The target is a blue (type 1) copper domain-containing protein from an Actinomycetes bacterium.

Target sequence: MGATVIKAVPSLRFDAKTYGPVSAGDVTIGYSNEDSVRHTLILAKGDTKVPNFKLVIGKKGDVDSGTVTLEKGEYTLICDVPGHSNMRATLTVE

Starting antibody Fv, numbered sequentially along each chain: VH: EVQLQQSGPELVKPGASVKISCKASGYTSTDYDMNWVKQSHGKSLEWIGDIYPDSGKTSYNQKFKARATLTVDKSSSTAYMELRSLTSEDSAVYYCVKSKLTIEPDTLEIVWGTGTTVTVSS VL: DIVMTQSPASLAVSLGQRATISCRASKSLLYAGINFVHWYQQKPGQPPKLLIYLNSKLASGVPVRFSGSGSGTDFTLNIHPVEEEDVATYYCQHDLQEPLTFGSGTKLEIK

Modelled complex:
Amino acid sequence: MGATVIKAVPSLRFDAKTYGPVSAGDVTIGYSNEDSVRHTLILAKGDTKVPNFKLVIGKKGDVDSGTVTLEKGEYTLICDVPGHSNMRATLTVE
Amino acid sequence: EVQLQQSGPELVKPGASVKISCKASGYTSTDYDMNWVKQSHGKSLEWIGDIYPDSGKTSYNQKFKARATLTVDKSSSTAYMELRSLTSEDSAVYYCVKSKLTIEPDTLEIVWGTGTTVTVSS
Amino acid sequence: DIVMTQSPASLAVSLGQRATISCRASKSLLYAGINFVHWYQQKPGQPPKLLIYLNSKLASGVPVRFSGSGSGTDFTLNIHPVEEEDVATYYCQHDLQEPLTFGSGTKLEIK
Repeated sequence: MGATVIKAVPSLRFDAKTYGPVSAGDVTIGYSNEDSVRHTLILAKGDTKVPNFKLVIGKKGDVDSGTVTLEKGEYTLICDVPGHSNMRATLTVE
Repeated sequence: EVQLQQSGPELVKPGASVKISCKASGYTSTDYDMNWVKQSHGKSLEWIGDIYPDSGKTSYNQKFKARATLTVDKSSSTAYMELRSLTSEDSAVYYCVKSKLTIEPDTLEIVWGTGTTVTVSS
Repeated sequence: DIVMTQSPASLAVSLGQRATISCRASKSLLYAGINFVHWYQQKPGQPPKLLIYLNSKLASGVPVRFSGSGSGTDFTLNIHPVEEEDVATYYCQHDLQEPLTFGSGTKLEIK
């Protein structure tokens, strides 16, 4: 399935450590804020940021979504807000 | 060294719009957030919103959302802020502010633009 | 919106002494062991520059005579010893949630 939903949850975490697998190609990612602070979502493959993709959930209850084209592989989900650097998870694309 | 050069001062009439530019130099990456900040009377600072130049994703302070539009031209490394339906309360200095978090090590870099004075007079 | 209240509005400090600037947030900025507050310095006629982020981390190139302390709702910027080049207005700012908001500023002068 080329879709996945990710939640930011207390305290500065994603709701799972791993997501997927999802099929390679266009992947729709949903992002909801169940935490009490702002969060972002970007993707990386190794040390390379996936371009043209960022989701933003500015306060509790906010939602965002976007579609990104992904190749087969393993991606890191990252919140890039200062102080959130331990907020990470993995997305597997097959 | 990163520099953010903003467009020159604007004198406009109430009800008009203004579009301010902010050109990044000395740095070609689009992996940062570009914020816009209003400074009234040389003191009060207000966050207008931000844009992620790579994707064009925006977030706005609700106070400005109806009247402000943030955009970016990636090919020229230039960010823009348009503010519509101006009143005398919009007279201020407007700054673009580049924010980048380098994650390993976890280091925050903030660069403020040169500022653009907008004067709204009848 | 989180209201950031700074005090005093201005202060005059002798060279070599300590300047203490307070910032109070209307909501705790402490979350998951981290205080989401930043400090900026704005010298006359210049744009602001970052001094301290996440309450206690010095921005690149900032001298160790600047320090941040406090937690929760009450934060302090200390400058010790005060030098001539420290004449500026200082702002606190939070980035816990949107909208990001700033304190009203504290002007430091040398007496």

All structures and binding outcomes described here are computed predictions, not experimental measurements.

## Trial 1

The mutations are H:Lys57Leu, L:Asp95Tyr and L:Leu96Ile (H: and L: mark the binder's heavy and light chains, and target residues have no prefix). In the starting design, H:Lys57 in CDR-H2 lies against Val56 and forms a salt bridge with Asp64. In CDR-L3, L:Asp95 pairs with Arg38, while L:Leu96 touches Val37 and shares a backbone hydrogen bond with Arg38.

The variant is predicted to bind far worse, so the starting design remains the running best. No reliable pose emerges, but removing the charged partners of Asp64 and Arg38 is a plausible cause.

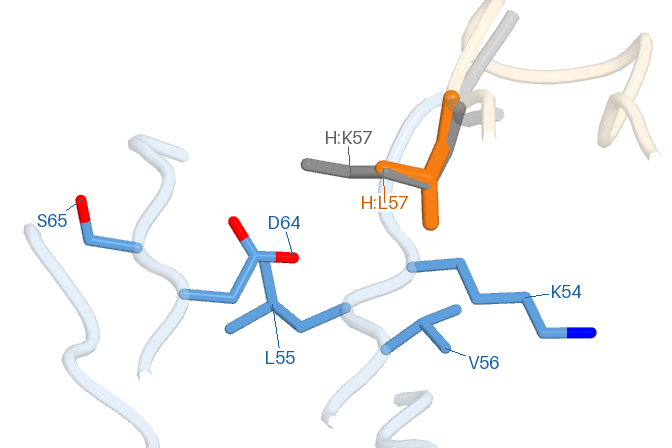
H:Lys57Leu, with the old side chain in gray, the new one in orange and target residues, including Val56 and Asp64, in blue. Here and below, any dashes link polar atoms that lie close in one sampled model; a bond that most other predictions lack is treated as absent in the text.

## Trial 2

H:Leu108Ala shortens a CDR-H3 side chain that rests on Pro82, and L:Leu96Pro replaces the residue beside Val37 and Arg38.

The pair is strongly disfavored by the calculation, and the binder cannot be placed with confidence. Proline lacks an amide hydrogen and restricts the backbone, so it may disrupt the pairing with Arg38, while alanine would cover less of Pro82.

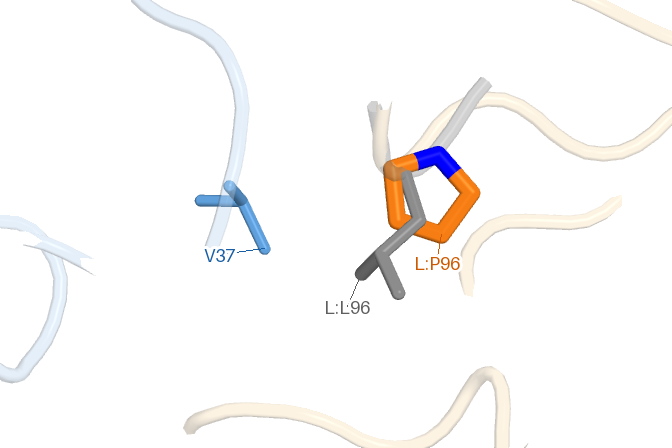
L:Leu96Pro beside target Val37.

## Trial 3

H:Asp106Leu replaces a CDR-H3 residue hydrogen-bonded to Ser85. L:Tyr31Arg replaces a CDR-L1 tyrosine that lies against Ser11, Leu12, Asp35 and Val37 and hydrogen-bonds to Asp35.

This design is expected to be a much weaker binder. Without a dependable pose the cause is uncertain, although leucine cannot make a side-chain hydrogen bond, and flexible arginine may fit the target loops less well than a flat ring.

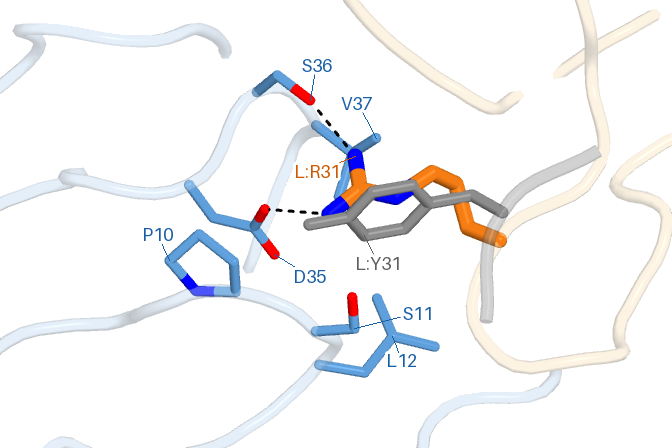
L:Tyr31Arg among target Ser11, Leu12, Asp35 and Val37.

## Trial 4

H:Asp31Asn and H:Asp33Ile in CDR-H1 are combined with H:Asp106Leu. H:Asp31 touches Lys49, H:Asp33 forms a salt bridge with Lys54 while sitting near the like-charged Asp80, and H:Asp106 bonds to Ser85.

The mutations are expected to reduce affinity greatly, and the pose is again unresolved. Any relief of repulsion from Asp80 is probably outweighed by the loss of polar partners for Lys54 and Ser85.

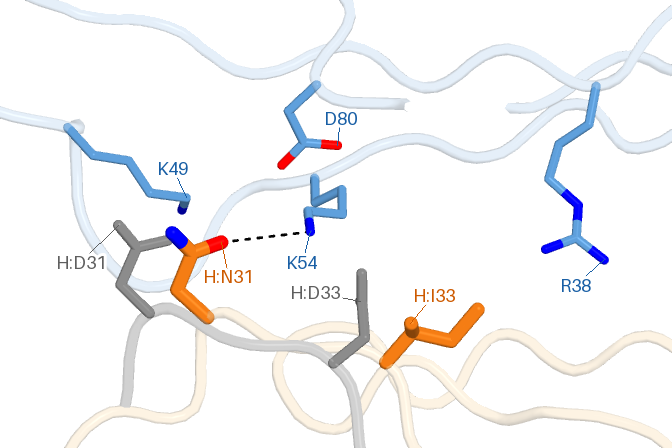
H:Asp31Asn and H:Asp33Ile with target Arg38, Lys49, Lys54 and Asp80.

## Trial 5

L:Leu54Tyr enlarges a CDR-L2 residue that touches Pro82 and Gly83, and L:Leu96Met alters the side chain against Val37.

The combination is computed to be highly unfavorable. The tyrosine adds hydrogen bonds to the backbone of Pro82 and Gly83, and the methionine preserves the leucine's contacts, while H:Tyr52 loses its packing against Lys49. These changes do not readily explain so large a drop.

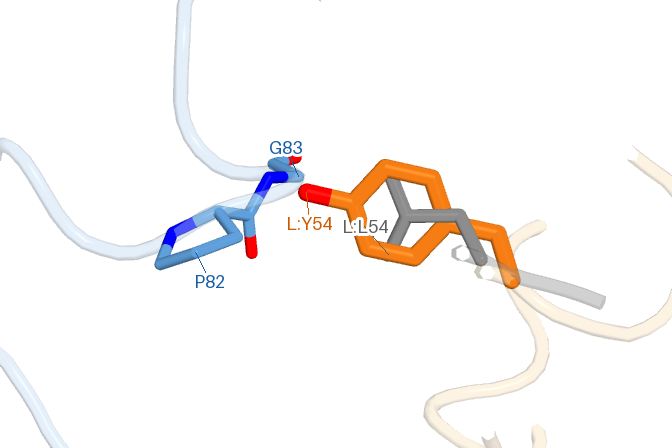
L:Leu54Tyr beside target Pro82 and Gly83.

## Trial 6

This trial makes H:Ser55Asn, H:Asp106His and L:Tyr31Val. H:Ser55 in CDR-H2 touches Asn52 and Phe53, H:Asp106 bonds to Ser85, and L:Tyr31 spans the loops bearing Leu12 and Asp35.

Predicted binding is far worse. H:Asn55 bonds to the Lys54 backbone, H:His106 touches Ser85 without a hydrogen bond, and L:Val31 reaches only Leu12. Valine appears too short to bridge the loops, although its effect cannot be separated from the others.

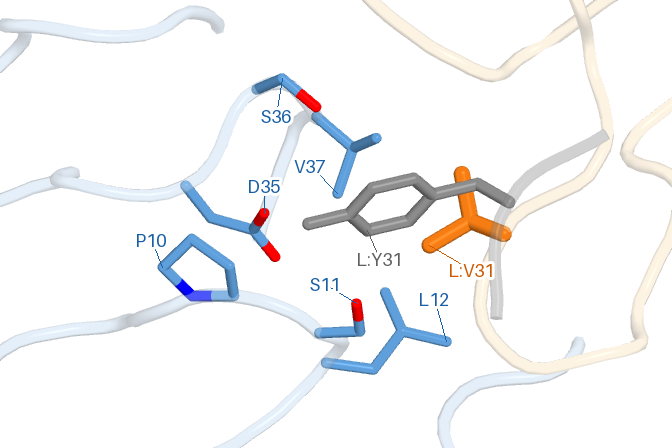
L:Tyr31Val with target Ser11, Leu12, Asp35 and Val37.

## Trial 7

H:Leu108Ile, at the Pro82 contact, accompanies L:Asp95Thr and L:Glu98Gln. L:Asp95 is the salt-bridge partner of Arg38, and L:Glu98 meets Gly58 through packing and a backbone hydrogen bond.

The variant is expected to be a weaker binder. H:Ile108 still touches Pro82, but L:Thr95 makes no lasting contact, and L:Gln98 stays against Gly58 without the hydrogen bond. These polar losses in CDR-L3 are the likeliest cause.

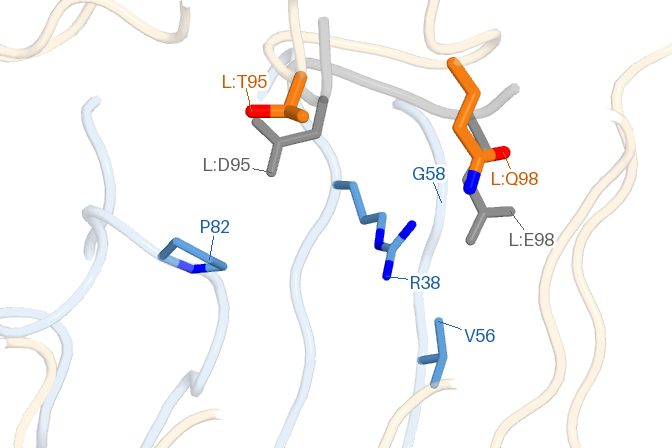
L:Glu98Gln and L:Asp95Thr with target Arg38, Val56, Gly58 and Pro82.

## Trial 8

H:Ser99Val and H:Ile103Leu in CDR-H3 are joined by L:Gln97Glu in CDR-L3. H:Ser99 has no persistent target contact, H:Ile103 only grazes Ile78, Ser85 and Arg88, and L:Gln97 lies at the fringe of Ser36, Arg38 and Gly58.

The set is favored by the calculation and becomes the running best. H:Leu103 settles against Ala44, Asp47, Lys49 and Ile78, and its backbone bonds to Arg88, whereas the other two positions engage the target no more than before. Lys49 also switches its salt bridge from H:Asp54 to H:Asp31. Leucine's different branching may let the loop sit closer, but no variant tests it alone.

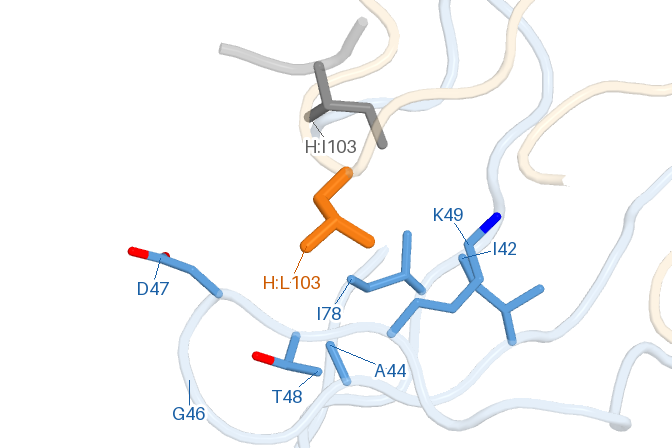
H:Ile103Leu near target Ala44, Asp47, Lys49 and Ile78, with the old binder superimposed on the new pose.

## Trial 9

H:Leu101Tyr and H:Thr107Ile both lie in CDR-H3. In the running best, H:Leu101 rests against Asp80 and H:Thr107 brushes Pro82.

Predicted affinity is essentially unchanged, and the pair is not carried forward. H:Tyr101 covers Val81 and Pro82 and bonds to the Gly83 backbone, while H:Ile107 has no stable contact. The tyrosine's contacts may add little, or the isoleucine may offset them.

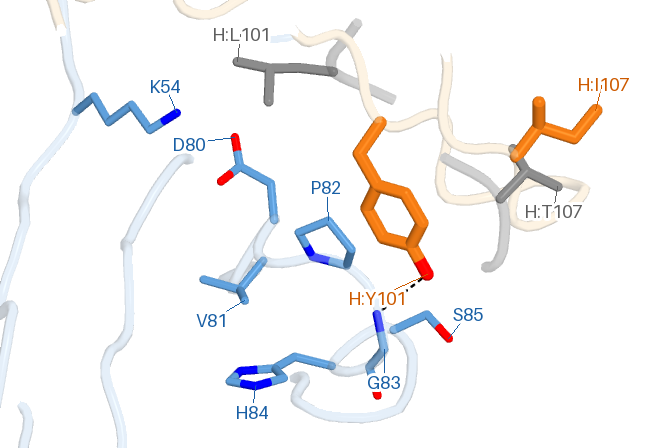
H:Leu101Tyr and H:Thr107Ile with target Lys54 and the loop from Asp80 to Ser85.

## Trial 10

H:Tyr52Asn replaces a CDR-H2 tyrosine that hydrogen-bonds to Lys49 and lies along Lys54. L:Ala32Ser adds a hydroxyl to a residue touching Leu12.

The calculation strongly disfavors this design. L:Ser32 still meets Leu12, but H:Asn52 trades the tyrosine's contacts for a bond to the Lys54 backbone. The H:Asp31 salt bridge to Lys49 and the L:Glu98 bond to Gly58 also disappear, suggesting that the ring helps seat the wider interface.

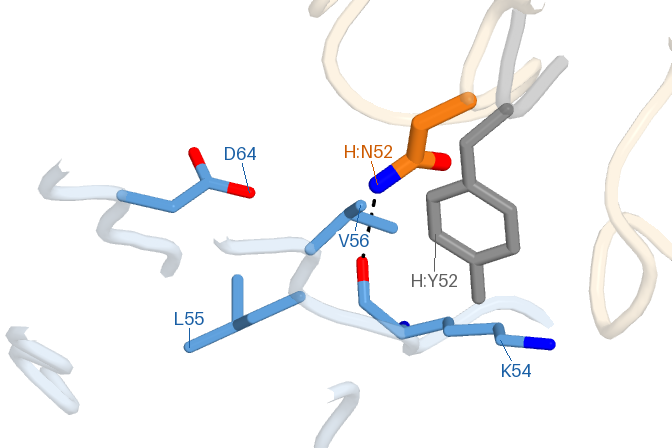
H:Tyr52Asn near target Lys54, Leu55, Val56 and Asp64, with the old binder overlaid on the new pose.

## Trial 11

H:Ser55Leu replaces a small residue next to Asn52, and H:Asp106Gln lengthens and neutralizes the partner of Ser85.

A large reduction in affinity is expected. H:Leu55 touches Asn52 and Phe53, but nearby H:Lys57 leaves Val56, and H:Gln106 contacts Ser85 without bonding to it. The added bulk may displace CDR-H2, and the missing hydrogen bond may also contribute.

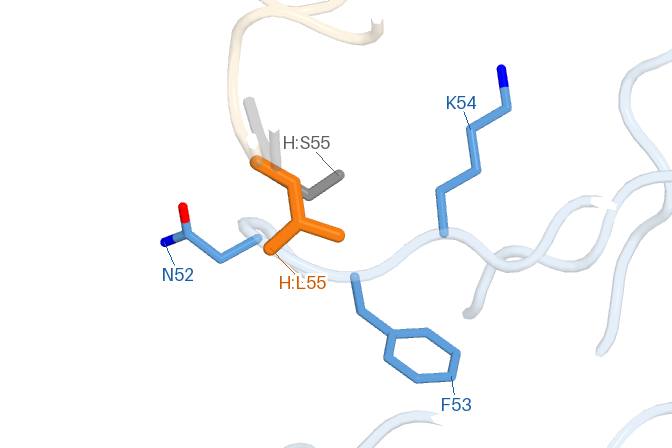
H:Ser55Leu beside target Asn52, Phe53 and Lys54.

## Trial 12

H:Leu101Tyr is now paired with L:Glu98Asn. The leucine touches Asp80, and the glutamate lies against Gly58, bonded backbone to backbone.

The pair is expected to enhance affinity, and both mutations enter the running best. H:Tyr101 again covers Val81 and Pro82 and bonds to Gly83, while L:Asn98 preserves the Gly58 interactions. Because the same tyrosine contacts bring no net gain in trial 9, the difference probably comes from including L:Asn98 or retaining H:Thr107.

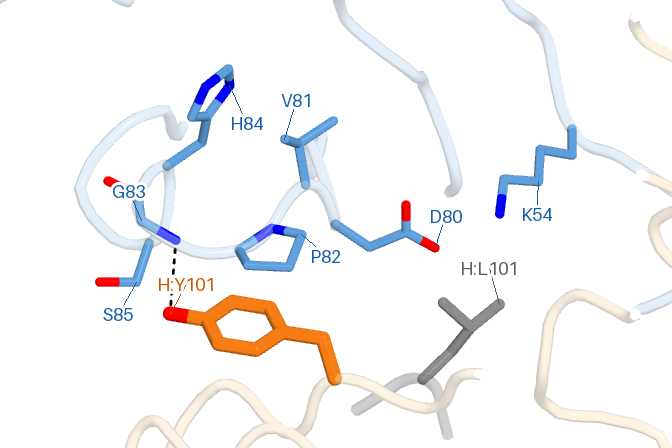
H:Leu101Tyr with target Asp80, Val81, Pro82 and Gly83.

## Trial 13

The mutations are H:Asp31Gln, H:Lys57Leu and L:Tyr31Lys. H:Asp31 and H:Lys57 form salt bridges with Lys49 and Asp64, respectively, and L:Tyr31 now hydrogen-bonds to Ser36 as well as Asp35.

The variant is predicted to bind much worse than the running best. H:Gln31 still touches Lys49, and H:Leu57 lies along Lys54, Leu55 and Val56, but neither can pair with a charge. L:Lys31 keeps much of the tyrosine's footprint and gains a salt bridge with Asp35, so the heavy-chain losses seem the likelier cause.

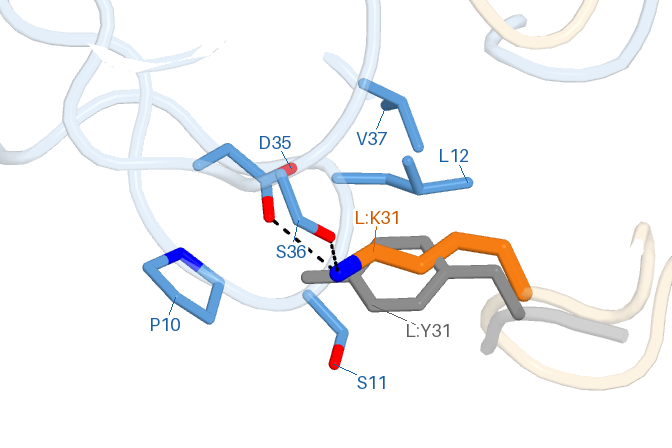
L:Tyr31Lys among target Ser11, Leu12, Asp35, Ser36 and Val37.

## Trial 14

H:Tyr52Ser changes the residue contacting Lys49 and Lys54, and L:Leu54Thr changes the one against Pro82 and Gly83.

Together they are computed to be very unfavorable. H:Ser52 scarcely reaches Lys54, and L:Thr54 makes no sustained contact. Both side chains are probably too small to fill the space left by the originals.

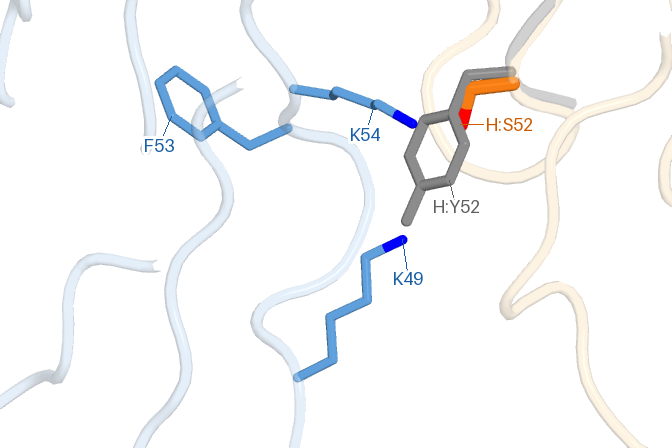
H:Tyr52Ser with target Lys49, Phe53 and Lys54.

## Trial 15

H:Pro53Val in CDR-H2 and H:Thr102Tyr in CDR-H3 replace residues with no consistent target contact.

The resulting design is expected to be a stronger binder and becomes the running best. Neither new residue engages the target, and H:Asp54 loses its contact with Pro51, so the contacts do not explain the gain. An indirect effect on loop shape is possible.

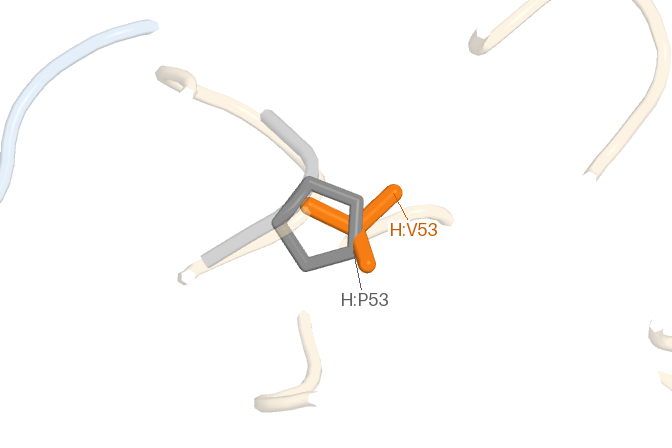
H:Pro53Val, with no target residue near enough to be shown.

## Trial 16

L:Tyr31Glu is combined with L:Leu96Phe and L:Leu100Phe. L:Tyr31 bridges the Leu12 and Asp35 loops, L:Leu96 contacts Val37 and the Arg38 backbone, and L:Leu100 now only skims Arg38.

The calculation shows no clear preference, and the running best stands. L:Glu31 bonds to Ser36 and the Leu12 backbone but brings a negative charge near Asp35. L:Phe96 keeps the backbone bond and extends to Ser36, L:Phe100 lies against Arg38, and H:Asp54 regains its salt bridge with Lys49. These additions may balance the repulsion and the loss of the tyrosine ring.

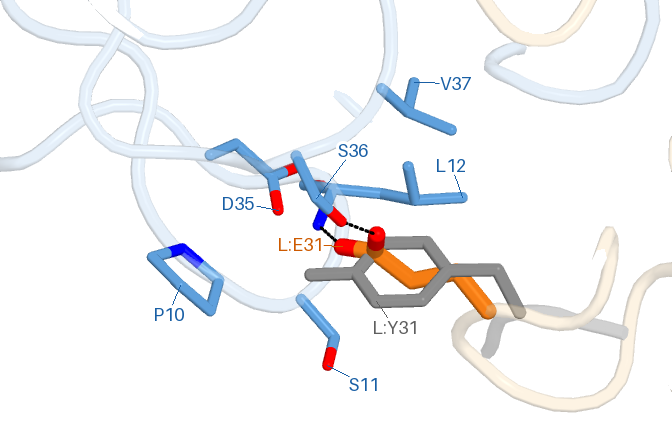
L:Tyr31Glu among target Ser11, Leu12, Asp35 and Ser36.

## Final design

The overall best is the design from trial 15, which has a confidently modelled interface and is predicted to bind far better than the start. It carries H:Pro53Val, H:Ser99Val, H:Leu101Tyr, H:Thr102Tyr, H:Ile103Leu, L:Gln97Glu and L:Glu98Asn.

Final sequence: VH: EVQLQQSGPELVKPGASVKISCKASGYTSTDYDMNWVKQSHGKSLEWIGDIYVDSGKTSYNQKFKARATLTVDKSSSTAYMELRSLTSEDSAVYYCVKVKYYLEPDTLEIVWGTGTTVTVSS VL: DIVMTQSPASLAVSLGQRATISCRASKSLLYAGINFVHWYQQKPGQPPKLLIYLNSKLASGVPVRFSGSGSGTDFTLNIHPVEEEDVATYYCQHDLENPLTFGSGTKLEIK

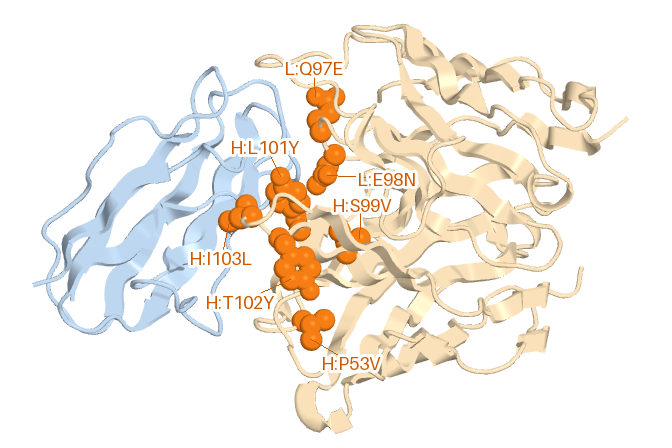
The final complex, with the target in pale blue, the binder in pale orange and side chains that differ from the start as orange spheres.

## What the predictions favor

Every trial combines mutations, so preferences at single positions are inferences. Along the target segment from Ile78 to Ser85, the predictions favor sizeable hydrophobic or aromatic side chains: H:Leu103 on Ile78 and Ser85, and H:Tyr101, H:Leu108 and L:Leu54 around Pro82. Elsewhere they favor complementary charges, with H:Asp33 at Lys54, H:Lys57 at Asp64, L:Asp95 at Arg38 and H:Asp31 near Lys49, together with the ring of H:Tyr52 against Lys49 and Lys54.

The favored designs also keep the backbone hydrogen bonds from L:Leu96 to Arg38 and from L:98 to Gly58. L:Tyr31 suits the Leu12 and Asp35 loops, although glutamate is tolerated there alongside phenylalanines at L:96 and L:100.

The predictions argue against neutralizing the salt-bridge partners, shrinking H:Tyr52, enlarging H:Ser55 or placing proline at L:96. Every variant replacing L:Leu54 or H:Asp106 is also disfavored, even though H:Asp106 is not among the final contacts. Extra contacts alone do not ensure better predicted binding, and loop positions that make none, such as H:53 and H:102, can still matter.